The binder in this run covers a mixed surface of helices, strands and loops, where exposed hydrophobic side chains lie beside polar and charged ones. That surface belongs to a Crp/Fnr family transcriptional regulator from Flavobacteriales, possibly a single domain of it. The binder is a 119-residue nanobody, numbered sequentially along its chain.

Target: MIIDEELLFKNGAEIQKYKAGDTVFSEGSVPKYYYQIKTGLVKINSYKDDGSEFIHSLPSDGHCFAETFLWYNVPYCINAEVLNDSEILRVRKDIFLDILNCDTVLMNKVMSYTSERMFYRYRMLTTLSVNNPAHRILKVLEFLKSHHQITEPYEFTVPFSRQQLASLTGLRVETVIRTVKKLEKQNFVRISNGKICF

Starting nanobody: EVQLVESGGGVVQPGGSLRLSCAASGSISNIVVMAWYRQAPGKQRELVALILDNGRTSSADSVKGRFTISRVNAKDTVYLQMNSLRPEDTALYYCYMISKFLYPGFAYWGQGTLVTVSS

Predicted structure:
């Protein structure tokens, strides 16, 4: 629970009830509310030019989503769709910002939550800035492996197809296939039943 | 490349039953959501039923009590049992899965299997 629900209600929060499949907001719409999930599951996604879907996050009970858009005053570049029946609190943007401006402890809590999520995005962006395809793929694998706290060589089975890895790294799938074979020959990875082991 | 492959669609009379199945052509790790969507002619794609990795299910009000989603955990396979079918259930039914691993999630869409309910 990021912000106490009683505090939100005292400041005019409303519970919005959503059915599975309902849209909370769409890409291009203007951010007007702070959203915090009381119960449920929300998909935060975007669509690529070829129509494929990218999942940014799957926030659930007690989490907020898309709160950063309230400071920058830009249209959403993401969609929010409810995946199961949900109750979501909403507070008008101006009221939400006023609450934080008057409560430095709460402001720091929200900033800490947002900063933690930004840290992981910076690490991913740094990984994607590597020009050499082999180094870029290895950096992504290292990032994923370290999150699983696996240290032994070849014990981490990479949970991505070549096409997923291409999407994640910004490389063409042909480049990923060729590069993974090269990395295997160099003993950086092993291939077992088509799966990359690192 | 991993593909979702649907089967079990077809033509059925009102009141009939069909069982849709969907399997991945390869391995997908960390599937957290499996679902069925449908799209009728001239309508938007809508969520029909969903099952989470913890076994919780949900379904659209229009199909509650008639459709049941289930999965086989040892295989990346999801089923939709459709009973008491109505003409308004006529649609292209899509299999859908979300794989999530820390921070990016990947969505998989099947090609769709047609269900036609007509007398």
């Amino acid at each position: 629970m990021i912000i106490d629900e009683e505090l939100l209600f005292k400041n005019g929060a409303e519970i919005q009830k959503y059915k599975a499949g309902d849209t909370v907001f769409s890409e291009g719409s203007v951010p007007k509310y702070y959203y915090q999930i009381k119960t449920g599951l929300v998909k935060i996604n975007s669509y690529k030019d070829d129509g494929s879907e990218f999942i940014h996050s799957l926030p659930s009970d007690g989490h907020c989503f898309a709160e950063t858009f309230l400071w920058y005053n830009v249209p959403y570049c993401i969609n929010a769709e409810v995946l199961n029946d949900s109750e979501i609190l909403r507070v008008r943007k101006d009221i939400f910002l006023d609450i934080l401006n008057c409560d430095t402890v709460l402001m720091n809590k929200v900033m800490s939550y947002t900063s933690e999520r930004m840290f992981y995005r910076y690490r991913m962006l740094t990984t994607l800035s590597v020009n050499n395809p082999a180094h870029r793929i290895l950096k992504v694998l290292e990032f994923l492996k370290s999150h699983h706290q696996i240290t032994e060589p070849y014990e981490f089975t990479v949970p991505f197809s070549r096409q997923q890895l291409a999407s994640l790294t910004g490389l063409r799938v042909e480049t990923v296939i060729r590069t993974v074979k090269k990395l295997e020959k160099q003993n950086f990875v092993r291939i077992s039943n088509g799966k990359i082991c690192f | 490349e991993v593909q979702l492959v649907e089967s079990g669609g077809g033509v059925v009379q009102p009141g009939g039953s069909l069982r849709l199945s969907c399997a991945a052509s390869g391995s997908i790790s960390n599937i957290v959501v499996m679902a069925w969507y449908r799209q009728a002619p001239g309508k938007q794609r809508e969520l029909v039923a969903l099952i989470l990795d913890n076994g919780r299910t949900s379904s659209a009000d229009s199909v509650k009590g008639r459709f049941t989603i289930s999965r086989v955990n040892a295989k990346d396979t999801v089923y939709l049992q459709m009973n008491s079918l109505r003409p308004e259930d006529t649609a292209l039914y899509y299999c859908y899965m979300i794989s999530k691993f820390l921070y990016p999630g990947f969505a998989y869409w099947g090609q769709g299997t047609l269900v036609t309910v007509s007398s």

Every structure and outcome here is a computed prediction, untested by experiment. Each trial changes the nanobody and compares it with the parent, the best design so far.

## Trial 1: Position 58

With p.Ser58Met, is the binder predicted to become less sticky toward the target? Yes, less sticky. In CDR2, Ser58 rests against the target's loop residue Asn84, whereas the methionine variant has no reliable docked position. A long, nonpolar side chain probably suits this polar spot poorly.

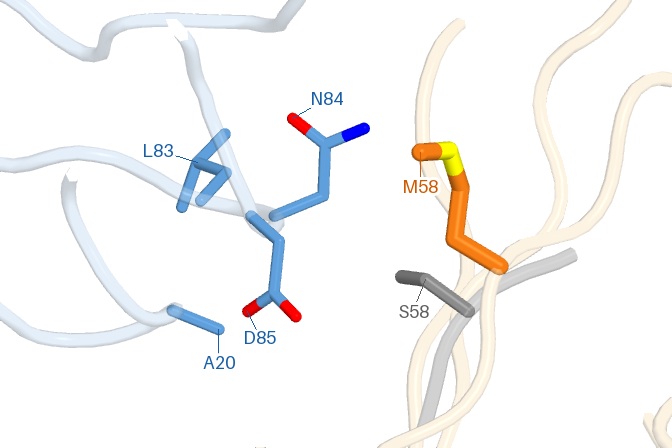
Binder change p.Ser58Met near target Ala20, Leu83, Asn84 and Asp85, with the old side chain gray, the new one orange and target residues blue. Only one of the repeated predictions is pictured each time, with dashes for its possible hydrogen bonds; the text follows the consensus of the predictions, so the two can differ.

## Trial 2: Positions 50, 52 and 103

Would p.Leu50Tyr, p.Leu52Pro and p.Tyr103Pro together tighten or loosen the predicted grip? Loosen it. The parent's CDR2 leucines, Leu50 and Leu52, touch target Leu83 and Leu41 respectively, while Tyr103 in CDR3 lies against target Arg117 and Arg121. The variant cannot be placed with confidence. Two prolines could distort the loops, but no single change can be blamed.

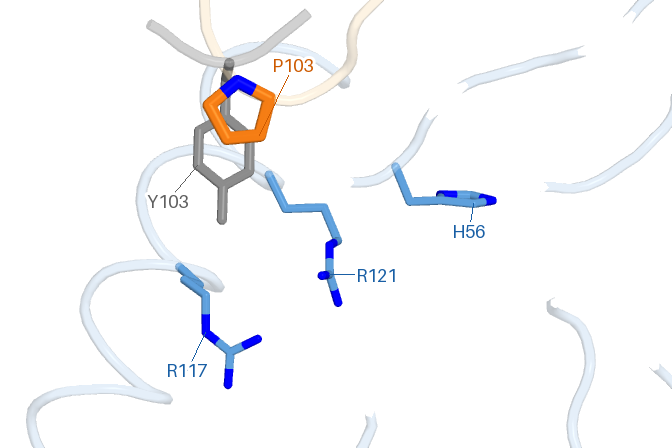
Binder change p.Tyr103Pro near target His56, Arg117 and Arg121.

## Trial 3: Position 101

Should we expect p.Phe101Val to improve, impair or maintain binding? It likely maintains it. Phe101 in CDR3 contacts target Leu144 and Phe160, and the smaller valine keeps only Phe160. That remaining hydrophobic contact seems sufficient here, but with no gain the parent stays.

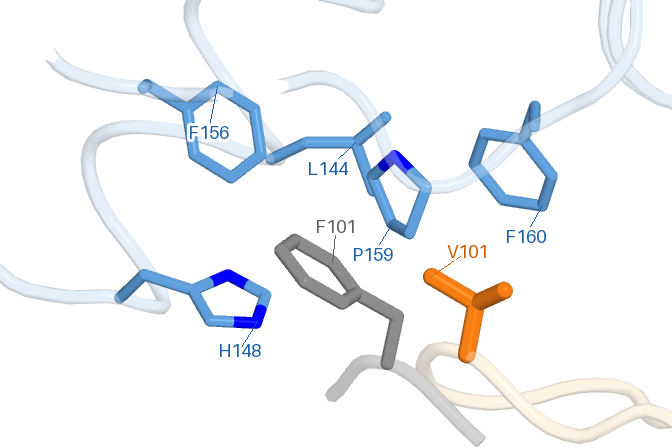
Binder change p.Phe101Val near target Leu144, His148, Phe156, Pro159 and Phe160.

## Trial 4: Position 32

Is p.Val32Gly a predicted upgrade? No, a downgrade. Val32 in CDR1 only grazes target Leu58, yet the glycine variant finds no dependable fit. So light a contact hardly explains the result; glycine may also leave the loop too flexible.

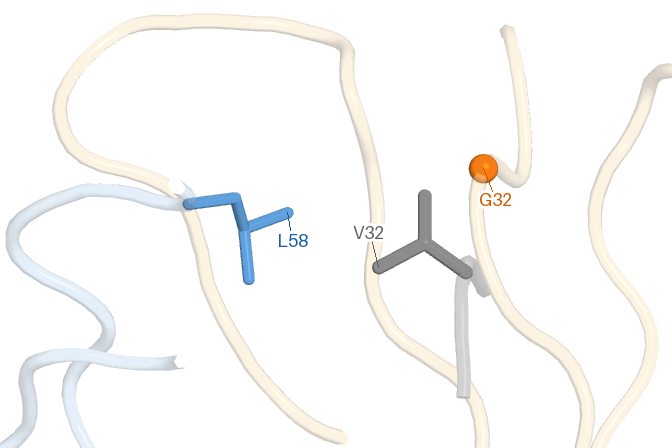
Binder change p.Val32Gly near target Leu58.

## Trial 5: Position 58

Does p.Ser58Asn strengthen or weaken the modelled complex? It strengthens it, and this variant becomes the parent. Asparagine keeps serine's contact with target Asn84, reaches target Ala20 and forms a hydrogen bond to target Asp85, although binder Leu52 loses touch with target Leu41. Set beside methionine, the result suggests that extra reach pays here when the side chain can also make hydrogen bonds.

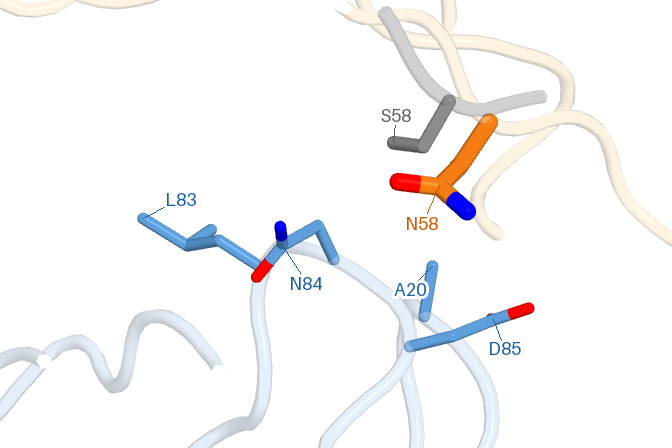
Binder change p.Ser58Asn near target Ala20, Leu83, Asn84 and Asp85.

## Trial 6: Position 29

With p.Ser29Phe, is the binder expected to become less sticky? No, about equally sticky, so the parent stays. In CDR1, Ser29 hydrogen-bonds to the backbone of target Pro159, while phenylalanine leans on that proline instead. Binder Phe106 also gains contact with target Gln164. The added packing appears to roughly repay the lost bond.

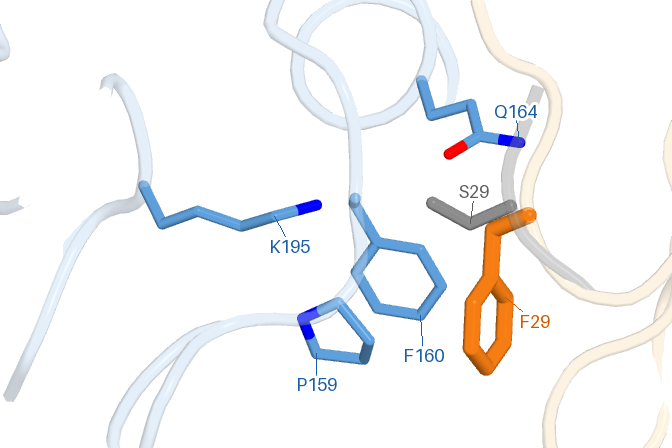
Binder change p.Ser29Phe near target Pro159, Phe160, Gln164 and Lys195.

## Trial 7: Position 101

Would p.Phe101Ile tighten or loosen the modelled grip? Loosen it. Isoleucine keeps phenylalanine's contact with target Phe160 but gives up target Leu144. Elsewhere, binder Asn58 gains a hydrogen bond to target Asn84 as binder Leu50 leaves it, and binder Pro104 meets target Phe54. Valine lost Leu144 without penalty in the earlier parent, so these contacts do not readily explain the decline.

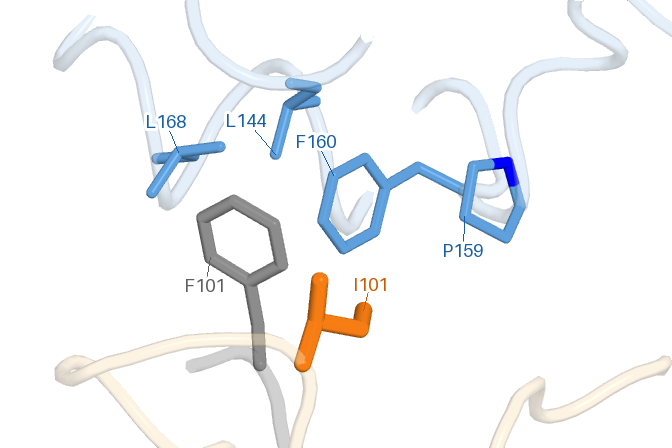
Binder change p.Phe101Ile near target Leu144, Pro159, Phe160 and Leu168.

## Trial 8: Position 102

Is p.Leu102Gly likely to improve, impair or maintain binding? It likely impairs it. Leu102 in CDR3 sits against Phe143 and His147 on a target helix, and with glycine no convincing pose emerges. Removing the side chain presumably uncovers those rings and slackens the loop.

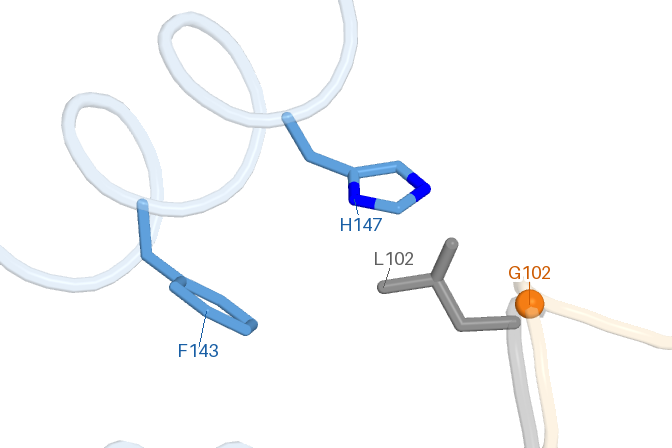
Binder change p.Leu102Gly near target Phe143 and His147, with the variant overlaid on the parent's pose.

## Trial 9: Position 100

Is p.Lys100Ile an upgrade in the predictions? No, a downgrade. Lys100 in CDR3 lies against target Leu58, so a hydrophobic replacement might seem natural, yet the variant's placement becomes uncertain. Lysine's flexible carbon chain may follow this surface in a way that stiff, branched isoleucine cannot.

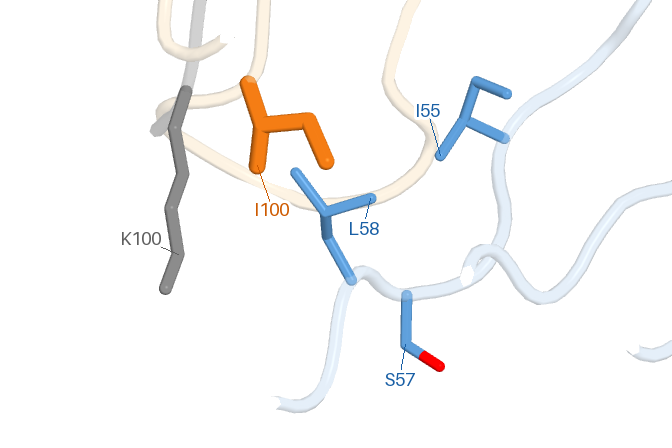
Binder change p.Lys100Ile near target Ile55, Ser57 and Leu58.

## Trial 10: Positions 56, 98 and 105

Do p.Arg56Met, p.Ile98Val and p.Gly105Glu strengthen or weaken the predicted complex? They weaken it greatly, leaving no trustworthy pose. In the parent, Arg56 in CDR2 just brushes target Asn84. In CDR3, Ile98 covers target Ile55 and Leu58, and Gly105 makes a backbone-to-backbone hydrogen bond with that same Ile55. Trimming Ile98 and bringing a charge near this hydrophobic patch are both plausible costs, but the trial cannot separate the three changes.

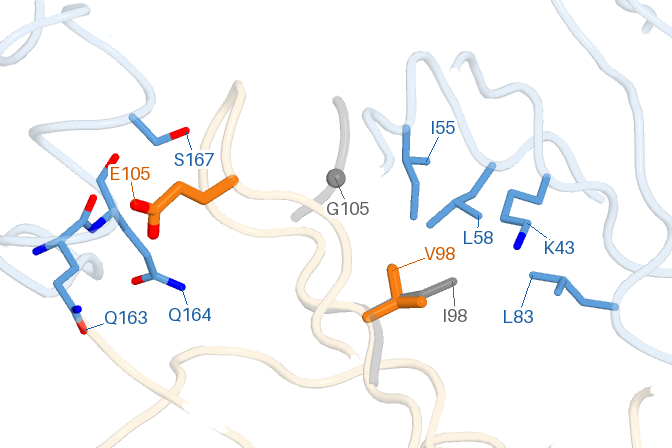
Binder changes p.Ile98Val and p.Gly105Glu near target Lys43, Ile55, Leu58, Leu83, Gln163, Gln164 and Ser167, with the variant overlaid on the parent's pose.

## Trial 11: Position 33

With p.Val33Tyr, is the binder predicted to become less sticky? No, much stickier, and the change joins Asn58 in the parent. Val33 in CDR1 scarcely reaches target Leu41 and Leu83. Tyrosine lies against Leu83 and hydrogen-bonds to its backbone, so its long ring and polar tip appear to make use of space that valine left open.

The rest of the interface adjusts. Binder Lys100 gains a hydrogen bond to the backbone of target Leu58, and binder Leu102 meets target Tyr120. Binder Tyr37 loses its bond to target Glu81, while binder Leu47 and Leu50 leave target Gly21 and Leu83 respectively.

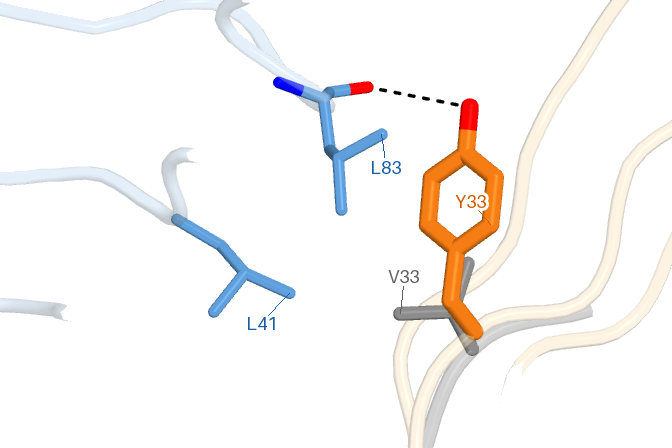
Binder change p.Val33Tyr near target Leu41 and Leu83.

## Trial 12: Positions 32, 104 and 105

Would p.Val32Phe, p.Pro104Phe and p.Gly105Ala tighten or loosen the computed grip? Tighten it, and all three pass into the parent. Where Val32 skimmed target Leu58, Phe32 covers target Leu41 and Leu58. In CDR3, Pro104 touched target Tyr120, whereas Phe104 nestles among target Met124, Phe143, Phe160 and Leu168. Ala105 trades glycine's backbone bond with target Ile55 for packing against Ile55 and Leu58.

Binder Tyr37 and Leu47 recover their lost contacts, and binder Asn58 exchanges a bond to the backbone of target Asp85 for one to Asn84. Binder Ser29 loses its bond to target Pro159, and binder Leu52 leaves Asn84. Broader hydrophobic burial probably explains the gain, though the credit belongs to the trio.

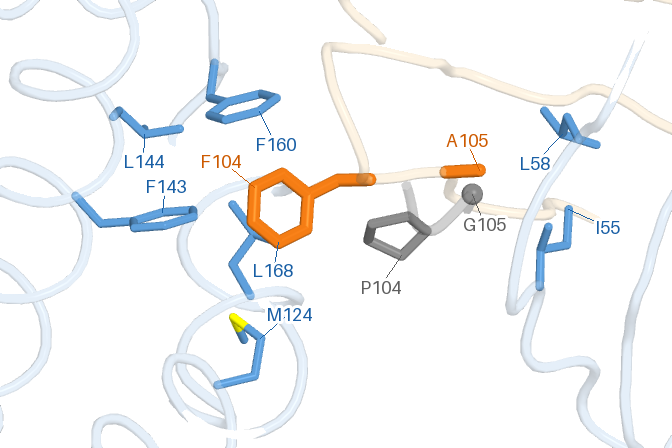
Binder changes p.Pro104Phe and p.Gly105Ala near target Ile55, Leu58, Met124, Phe143, Leu144, Phe160 and Leu168.

## Trial 13: Position 32

Should p.Phe32Pro improve, impair or maintain binding? It likely impairs it. Phenylalanine spans target Leu41 and Leu58, but proline reaches only Leu58. Binder Tyr37 and Leu47 again lose target Glu81 and Gly21, amid other small shifts. Together with the glycine result, this suggests that the position benefits from hydrophobic bulk, although proline may also bend CDR1 unfavorably.

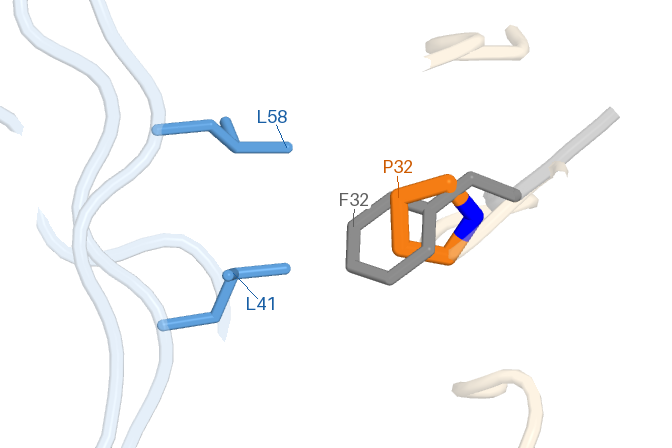
Binder change p.Phe32Pro near target Leu41 and Leu58.

## Trial 14: Position 29

Is p.Ser29Leu an expected upgrade? No, more of a sidegrade, and the parent stays. Ser29 now makes only glancing contact with target Pro159 and Gln164, while leucine settles against target Pro159 and Phe160. As with phenylalanine, added packing here brings no clear reward, perhaps because the site is peripheral.

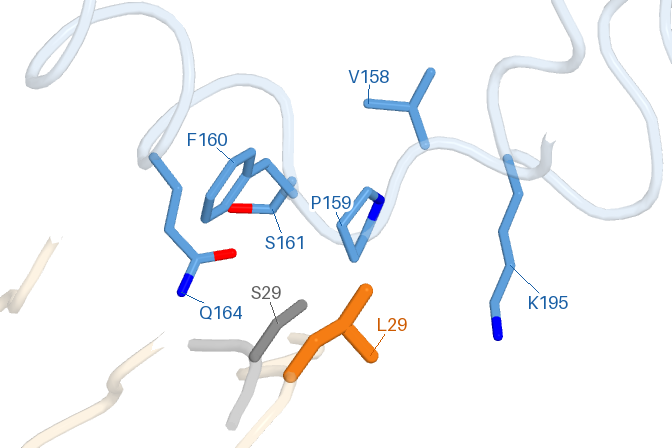
Binder change p.Ser29Leu near target Val158, Pro159, Phe160, Ser161, Gln164 and Lys195.

## Trial 15: Position 107

Does p.Ala107Ile strengthen or weaken the modelled complex? It weakens it greatly. At this CDR3 position, alanine and isoleucine both touch Glu53 and Ile55 on a target strand. Among other shifts, however, binder Tyr96 stops packing against Glu53, and binder Tyr37 loses its bond to target Glu81. The larger side chain probably acts as a wedge, keeping its own partners while disturbing its neighbors'.

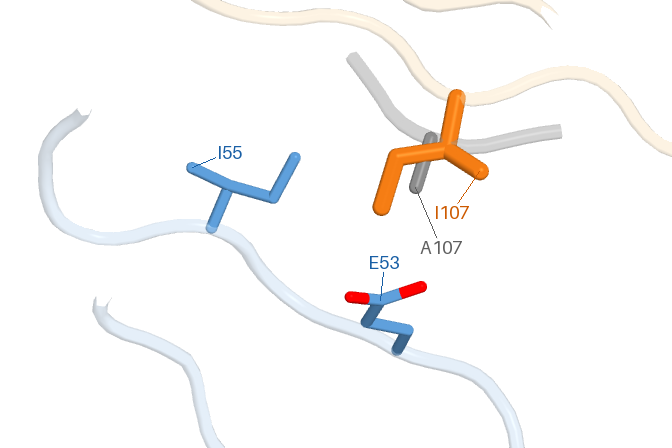
Binder change p.Ala107Ile near target Glu53 and Ile55.

## Trial 16: Positions 29, 33 and 107

With p.Ser29Phe, p.Tyr33Ala and p.Ala107Pro, is the binder predicted to become less sticky? Yes, far less sticky. The nanobody shifts on the target, and none of the new residues holds a stable contact. Gone are Tyr33's hold on target Leu41 and Leu83 and Ala107's fit against target Glu53 and Ile55. Binder Phe32 and Lys100 also leave target Leu58. Since Phe29 was tolerated in an earlier parent, the other two changes are likelier causes, though neither is isolated.

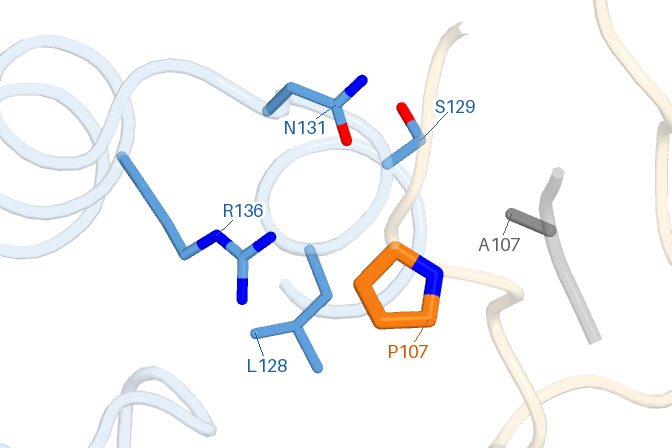
Binder change p.Ala107Pro with target Leu128, Ser129, Asn131 and Arg136, the parent being overlaid on the variant's pose.

## Trial 17: Position 101

Would p.Phe101Ile tighten or loosen the predicted grip of the present parent? Neither, likely, so the parent stays. Phe101 now touches target His148, Pro159 and Phe160. Isoleucine gives up His148, while binder Tyr103 gains target Phe143. The same change was costly in trial 7, so its effect seems to depend on the surrounding design, though the contacts do not show why.

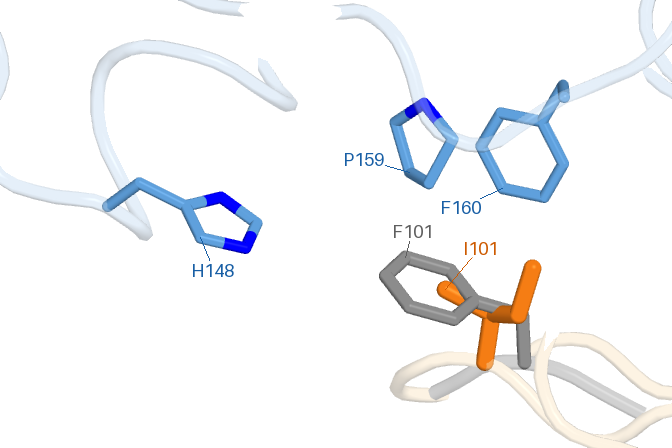
Binder change p.Phe101Ile near target His148, Pro159 and Phe160.

## What the target asks for

The best design comes from trial 12 and carries p.Val32Phe, p.Val33Tyr, p.Ser58Asn, p.Pro104Phe and p.Gly105Ala. It is predicted to bind far better than the starting nanobody, with moderate confidence in the modelled interface.

Best design: EVQLVESGGGVVQPGGSLRLSCAASGSISNIFYMAWYRQAPGKQRELVALILDNGRTNSADSVKGRFTISRVNAKDTVYLQMNSLRPEDTALYYCYMISKFLYFAFAYWGQGTLVTVSS

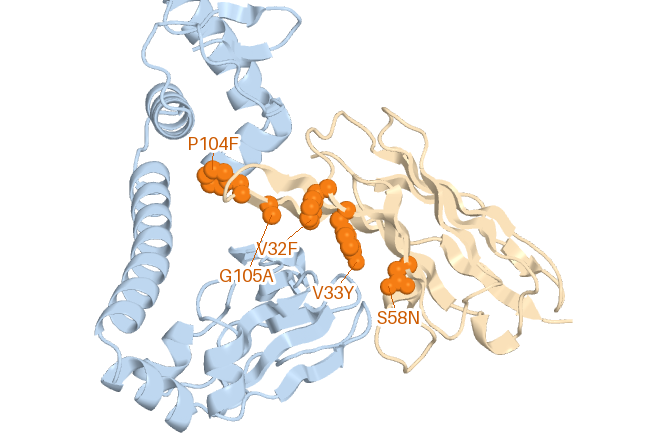
The final complex, with the target pale blue, the binder pale orange and side chains that differ from the start as orange spheres.

The predictions favor aromatic cover on two hydrophobic regions. In CDR1, Phe32 and Tyr33 cover target Leu41, Leu58 and Leu83, with the tyrosine adding a backbone hydrogen bond. In CDR3, Phe104 and Phe106 gather around target Phe160 and Leu168, although Phe104 was tested only in combination and Phe106 was never varied. Leu102 is worth keeping against target His147.

Along target Ile55 and Leu58, the predictions favor a close fit from Ile98, flexible Lys100 and small residues at binder positions 105 and 107. Polar partners suit the neighboring sites: Asn58 bonds to target Asn84 and Asp85, while the unvaried Tyr96 and Trp109 bond to target Glu53 and Tyr37 to target Glu81.

Binder position 29 tolerates larger hydrophobic side chains without gain, and position 101 sometimes accepts a smaller one. The predictions argue against glycine at 32 or 102, proline at 32, methionine at 58, isoleucine at 100 and, most strongly among single changes, the added bulk of isoleucine at 107.